The binder covers a largely hydrophobic surface of beta strands and flanking loops on a bacterial ChsH2 C-terminal OB-fold domain-containing protein. It is a 67-residue helical minibinder, and each mutant is compared with the best design so far, called the reference. The structures and binding effects, however plausible, are computed rather than measured.

Target sequence: MDNQKLIEMLPPVTDANRAFWEGTLAGELRLQYGDSGRPRYPESPVDPVTLGEDFTWRAASGRATLWSWIVMHQKYFPAFADEIPYLVAFVQLEEGPYLMTTLVDPPEHLECGMPLEVVFERVGEDRAIPKFKVVPA

Starting binder: GRKIDEKLYAEVESHLRRGGPASELFANAKTEEEKLEIFAAIAKYMYKNQGFESSLFYDPLKDYFLN

Predicted complex (target, then binder):
């Protein structure tokens, strides 16, 4: 994996998302919680239910399920040029939100609903990427 | 970039808004191209309805699938 090209795929760190990315270095998936108590990802200035602007960041459990995936045979992401075919997956966190990421060492056969746990892979000094691996039965 | 069929996107959007399982969206897909188009429609839906900027693949997929 080309770390420089991978860094270029990531959103810039902003005041709005800094806590999320700091969490990845601390081994935490942080979600925003507003007045509704519903976690949200990615970050947003308002609670989707109440439209209130107050929120806190809380660590998610790191557990998820495999929601959908595709095996990519094309060079759409330069960081994955040496990894073709590679996997792009939507995972649903136990807390509800979805992340689009990849799987680490996936089994040969995948099924929707497989249990996953987060794995943080460092990218340079400043961030880690939340990826997921299938939890053994 | 690649454009998603408007009828397909509308079907994916309706299904996901009613909480339908993702596996049903792929039930009749027979080729990798069909699967890719469904996955792109799902990604488009998520970009439009979940916000953006902190997703790992968000910006490159948005540029690819939406233009």
């Amino acid at each position: 994996m080309d770390n420089q090209k991978l860094i270029e795929m990531l959103p810039p760190v902003t005041d709005a998302n800094r806590a999320f990315w700091e969490g990845t270095l601390a081994g935490e998936l942080r979600l925003q919680y507003g007045d509704s108590g519903r976690p949200r990802y990615p970050e947003s200035p308002v609670d989707p239910v109440t439209l209130g602007e107050d929120f806190t960041w809380r660590a998610a459990s790191g557990r998820a399920t495999l929601w959908s995936w595709i095996v990519m045979h094309q060079k759409y992401f330069p960081a994955f040029a040496d990894e073709i075919p590679y996997l792009v997956a939507f995972v649903q966190l136990e807390e509800g939100p979805y992340l689009m990421t990849t799987l680490v060492d996936p089994p040969e056969h995948l099924e929707c609903g497989m249990p996953l746990e987060v794995v943080f892979e460092r990218v340079g000094e400043d961030r880690a990427i939340p990826k997921f691996k299938v939890v053994p039965a | 970039g690649r454009k998603i069929d408007e009828k397909l996107y509308a079907e994916v959007e309706s299904h996901l808004r009613r909480g339908g399982p993702a596996s049903e969206l792929f039930a009749n897909a027979k080729t990798e191209e069909e699967k890719l188009e469904i996955f792109a429609a799902i990604a488009k839906y998520m970009y439009k309805n979940q916000g953006f900027e902190s997703s790992l693949f968000y910006d490159p997929l948005k540029d690819y699938f939406l233009n």

At the outset, the binder's third helix lays Phe39, Ile42 and Met46 on the strands around target Phe90, while binder Phe57 nestles among target Met9, Phe77, Phe80 and Met100.

Introduced into the binder, Ala22Leu gives a lower predicted affinity. Ala22, in the second helix, rests against target Trp67, and with leucine there the binder cannot be placed reliably. The likely reason is too little room for a larger side chain.

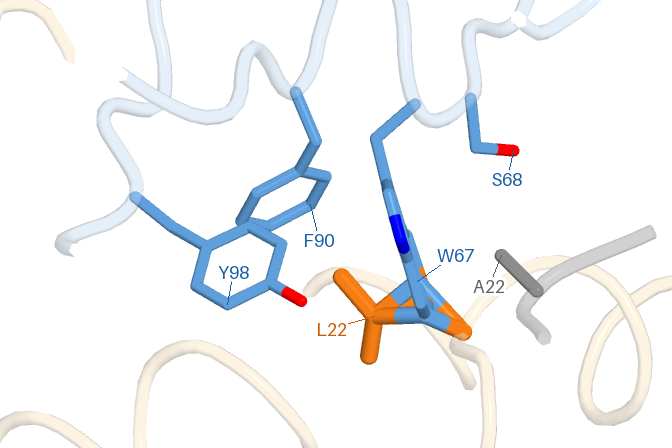
Ala22Leu is shown with the old side chain gray, the new one orange, and target Trp67, Ser68, Phe90 and Tyr98 blue. Throughout, dashed lines are the polar contacts of just the one model drawn; a bond that most other predictions lack is treated as absent in the text.

For Leu36Asp + Ser54Ala, computed affinity declines. Leu36, in the third helix, lies against target Met72 and Tyr76, whereas loop residue Ser54 only grazes target Pro11 and Tyr41. No convincing complex forms. A carboxylate on a greasy patch is the natural suspect, though the swaps cannot be separated.

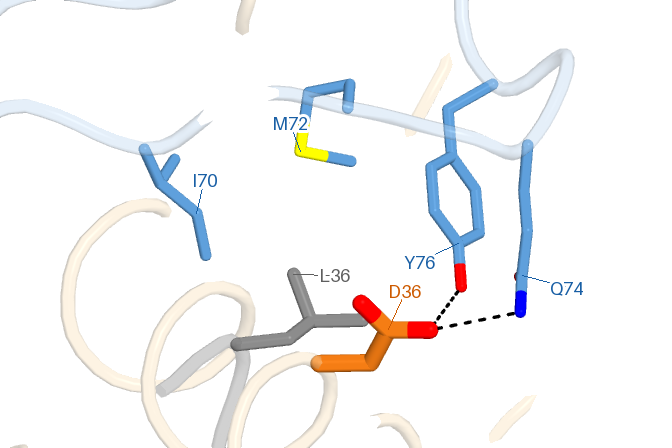
Leu36Asp appears beside target Ile70, Met72, Gln74 and Tyr76.

Gln50Leu + Phe57Leu is predicted to be roughly binding-neutral. Loop position 50 keeps its contact with target Tyr98. In the fourth helix, Leu57 leaves most of the phenylalanine's pocket and meets target Thr101, Ile129 and Pro130. Binder Leu61, Tyr64 and Phe65 pick up target Val88, Phe77 and Met100, respectively, which may compensate. The reference stays.

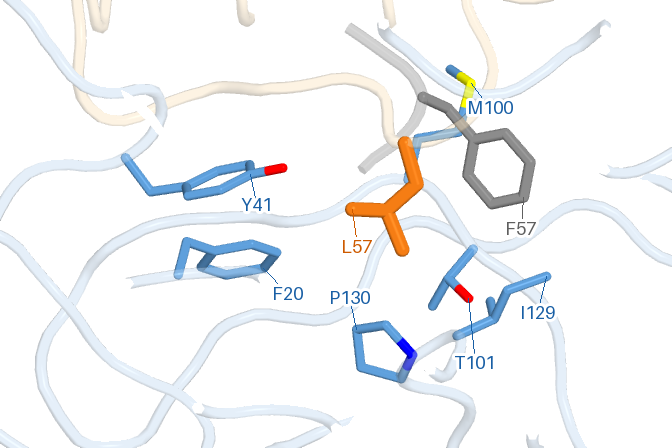
Phe57Leu is shown near target Thr101, Ile129 and Pro130, with the old binder laid onto the new pose.

With Ala22Gly + Leu36Met, the prediction is essentially unchanged binding. Glycine only brushes target Trp67, while methionine, another flexible hydrophobe, keeps leucine's contacts with target Met72 and Tyr76. Binder Glu32 gains hydrogen bonds to the target backbone, but binder Phe39 loses some packing. Neither swap is kept.

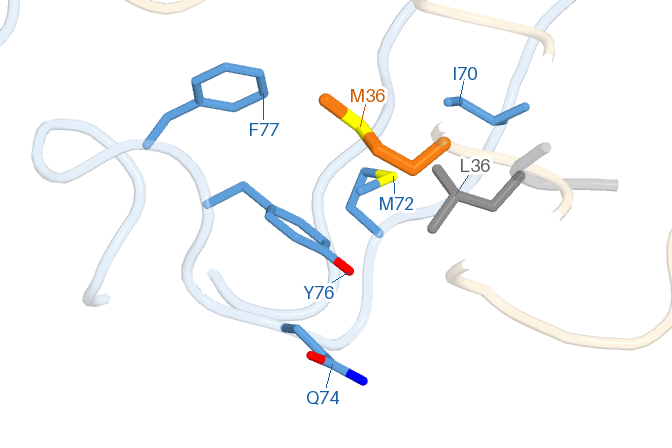
Leu36Met is drawn with target Ile70, Met72, Tyr76 and Phe77.

Ser23Tyr + Glu32Tyr, when placed in the reference, shifts modelled binding unfavorably. Ser23 in the second helix and Glu32 in the third scarcely reach target Cys112 and Val71, respectively, yet the mutant has no dependable pose. Such faint contacts do not explain the loss.

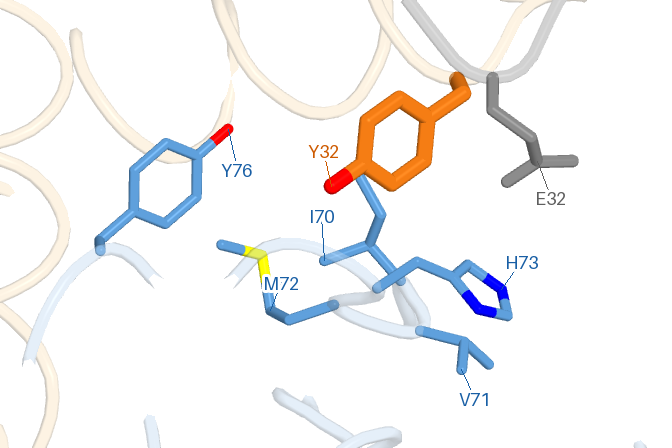
Glu32Tyr appears with target Val71, Met72 and His73.

After Gln50Lys, predicted binding stays about where it was. Lysine leans on target Tyr98 as glutamine does, probably because both offer a run of methylene groups. Binder Leu36 and Phe39 shed some packing, binder Glu32 reaches target Gln74, and the swap is set aside.

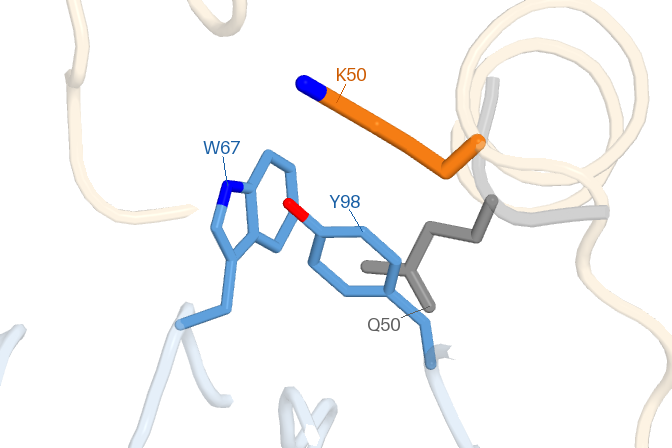
Gln50Lys is shown with target Trp67 and Tyr98, the old binder superimposed on the new pose.

Introducing Met46Ala compromises the expected affinity. Met46 spans target Trp67, Phe90 and Tyr98, and without it no trustworthy complex emerges. Methionine molds itself well to aromatic rings, so trimming it to a methyl group probably leaves a cavity.

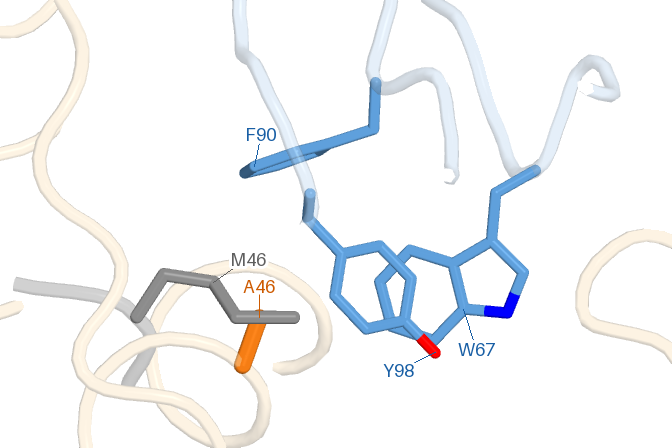
Met46Ala faces target Trp67, Phe90 and Tyr98.

For Leu36Lys + Gln50Asn, predicted affinity falls. The original residues touch target Met72, Tyr76 and Tyr98, but the mutant's placement is uncertain. Both charges at binder position 36 have now accompanied losses while methionine is tolerated, suggesting a need for hydrophobicity, although the partner swaps may contribute.

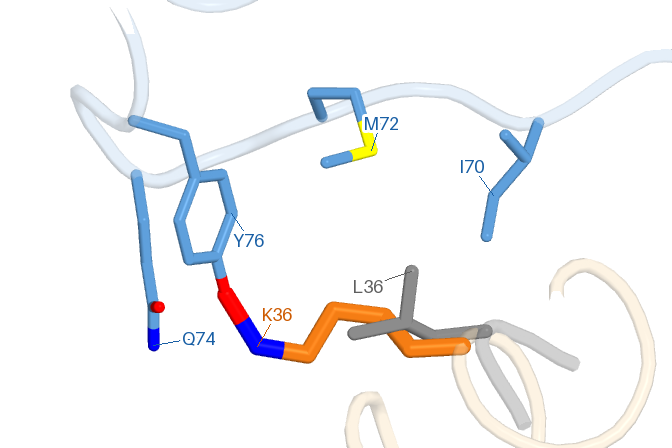
Leu36Lys is drawn beside target Ile70, Met72, Gln74 and Tyr76.

Glu53Asp + Asp59Arg is a predicted gain for binding. In the fourth helix, Asp59 has no lasting target contact, whereas the longer arginine hydrogen-bonds to the backbone of target Leu10 and lies against Pro11. Loop residue 53 remains near the like charge of target Glu43. Binder Leu56 also gains a backbone hydrogen bond with target Met100. The arginine offers a plausible explanation, but it is not tested alone. Both swaps enter the reference.

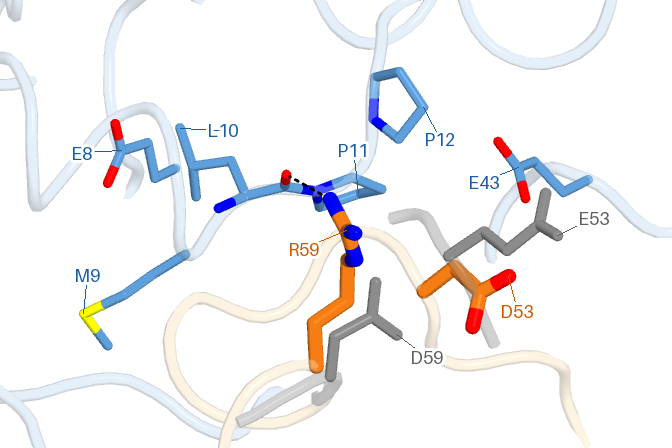
Asp59Arg and Glu53Asp appear with target Met9, Leu10, Pro11 and Glu43.

With Phe39Tyr, the call is improved binding in the model. The ring keeps most of its packing on the target strands, including Ile70, Val88 and Phe90. Tyrosine adds hydrogen bonds to target Ser68 and to the backbone of Ser68 and Trp69, so its hydroxyl seems to satisfy polar groups at the edge of a hydrophobic site. The swap is carried forward.

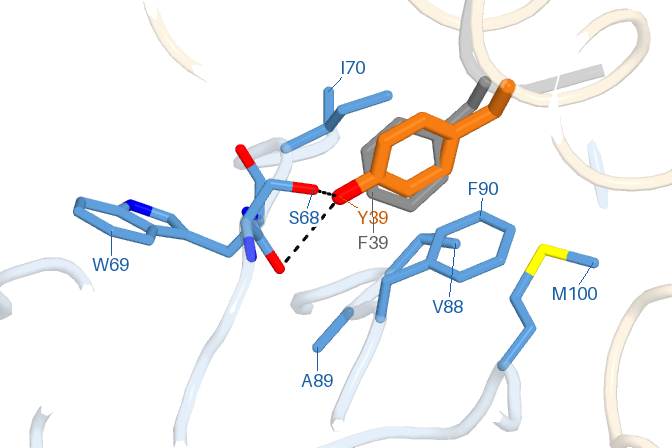
Phe39Tyr sits among target Ser68, Trp69, Ile70, Val88 and Phe90.

Placed in this reference, Glu32Tyr + Phe52Asn shifts predicted binding sharply downward. By now binder Glu32 hydrogen-bonds to target His73 and Gln74, and tyrosine retains only the bond to the His73 backbone. Binder loop residue Phe52 covers target Phe90, Tyr98, Leu99 and Met100, whereas asparagine merely skims Pro42 and Glu43. Either loss could matter.

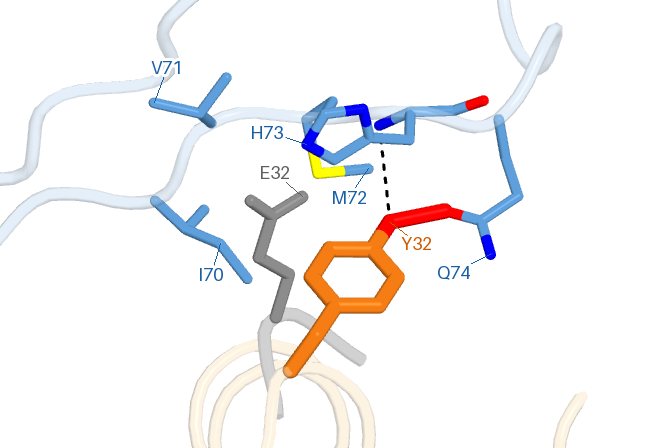
Glu32Tyr is shown near target Ile70, His73 and Gln74, with the old binder overlaid on the new pose.

After Ala22Gln + Glu32Tyr, computed binding goes far down. No reliable pose remains to inspect. Glutamine may crowd target Trp67, as suspected for leucine, and tyrosine may disturb the glutamate's hydrogen bonds around target His73.

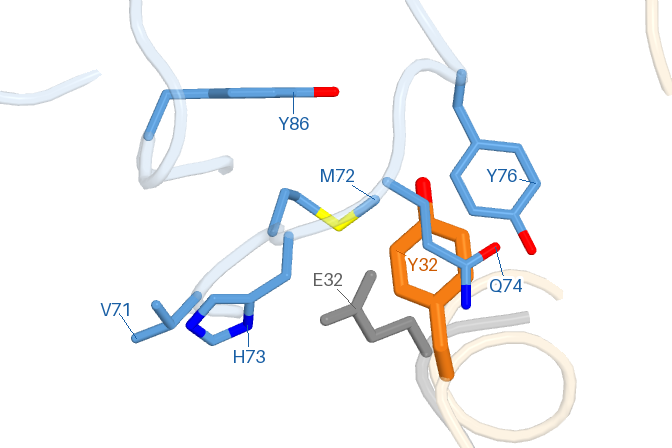
Glu32Tyr appears with target Met72, His73 and Gln74, the mutant laid onto the earlier design's pose.

Introduced together, Leu36Phe + Gln50Phe give a much weaker predicted affinity. In the reference, Leu36 fits against target Met72, Tyr76 and Phe77, and Gln50 hydrogen-bonds to the backbone of target Tyr41 and Tyr98. The mutant finds no clear seat. Rigid rings may be too bulky here, and phenylalanine lacks glutamine's hydrogen-bonding amide.

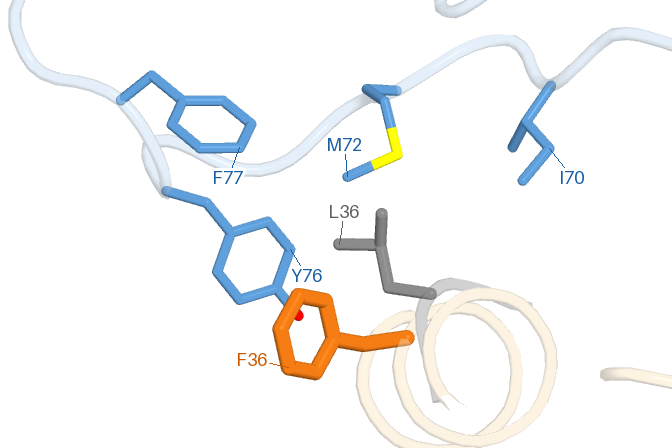
Leu36Phe is drawn with target Ile70, Met72, Tyr76 and Phe77.

For Asn49Gln + Phe52Leu, modelled affinity declines steeply. Asn49, ending the third helix, hardly meets target Pro48, while Phe52 is well engaged around target Phe90 and Tyr98. The mutant complex is too uncertain to read. Both mutants lacking Phe52 fare badly, which suggests its ring matters, though neither isolates it.

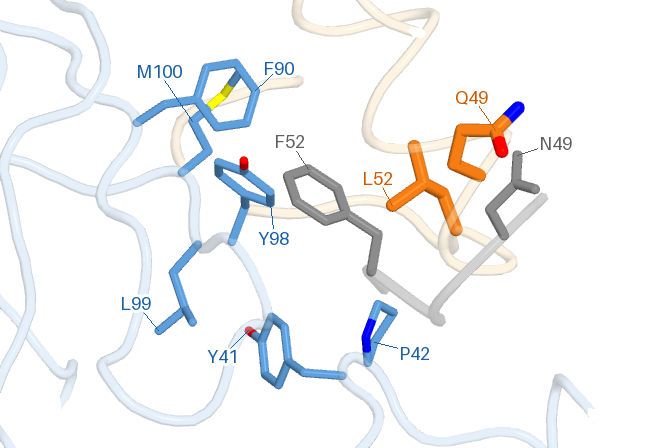
Phe52Leu and Asn49Gln appear with target Tyr41, Phe90, Tyr98 and Met100.

Phe26Leu + Ser54Asn is a large gain for predicted binding. In the second helix, Phe26 only grazes target Ser68, whereas leucine settles against Ile70. Asn54, like the reference's serine, touches target Phe20 and Trp21 and hydrogen-bonds to the Pro42 backbone, though a backbone-to-backbone bond there disappears. Binder Glu32, Met46 and Leu56 gain packing on target Tyr76, Trp67 and Phe80, respectively. Better overall seating is possible, but these contacts do not fully explain the size of the gain. Both swaps are kept.

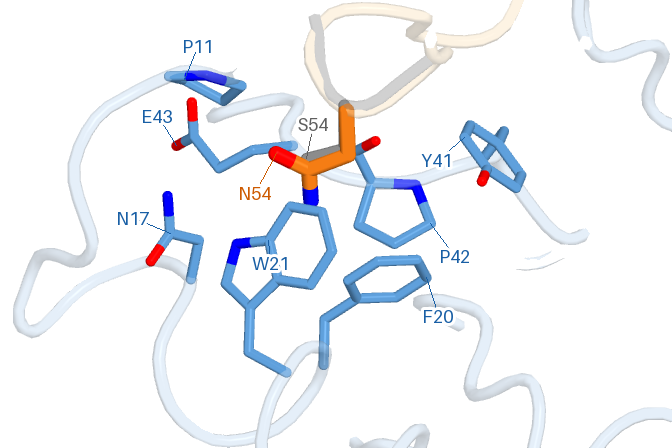
Ser54Asn is shown with target Phe20, Trp21, Tyr41 and Pro42.

With Leu16Phe, the prediction is greatly weakened binding. Leu16, in the first helix, rests on target Trp67, while phenylalanine makes no stable target contact. Binder Leu36 and Phe52 also lose touch with target Phe77 and Leu99, respectively, so the larger ring may disturb how the helices sit.

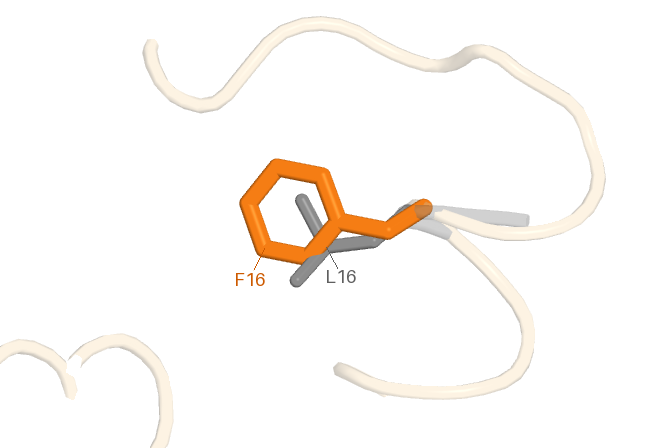
Leu16Phe is shown with the old binder laid onto the new pose and no target residue near enough to draw.

The best design overall is Phe26Leu + Phe39Tyr + Glu53Asp + Ser54Asn + Asp59Arg. It has a confidently modelled interface and is predicted to bind far better than the start.

Final binder: GRKIDEKLYAEVESHLRRGGPASELLANAKTEEEKLEIYAAIAKYMYKNQGFDNSLFYRPLKDYFLN

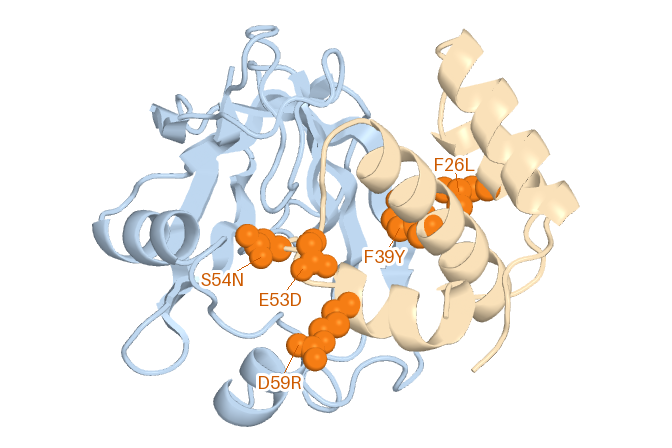
The final complex has the target in pale blue, the binder in pale orange and the changed side chains as orange spheres.

Against this target, the predictions favor a hydrophobic center bordered by hydrogen bonds to the target backbone. On the binder, that means a long nonpolar Met46 and probably an aromatic Phe52 over target Phe90 and Tyr98, with Tyr39 supplying both ring and hydroxyl. Binder Phe57 fills the neighboring pocket, although leucine is tolerated in an early pairing. Beside target Trp67, the binder does best with leucine at 16 and a small residue at 22, while position 36 suits leucine or methionine.

Around the binder's rim, the predictions favor keeping the hydrogen-bonding Glu32 and Gln50, and adopting Asp53 with Arg59 and Leu26 with Asn54, each supported only as a pair. They disfavor added bulk at 16 or 22 and truncation at 46. On the less certain evidence of paired swaps, they also disfavor a charge or a ring at 36, tyrosine at 32 and loss of the ring at 52.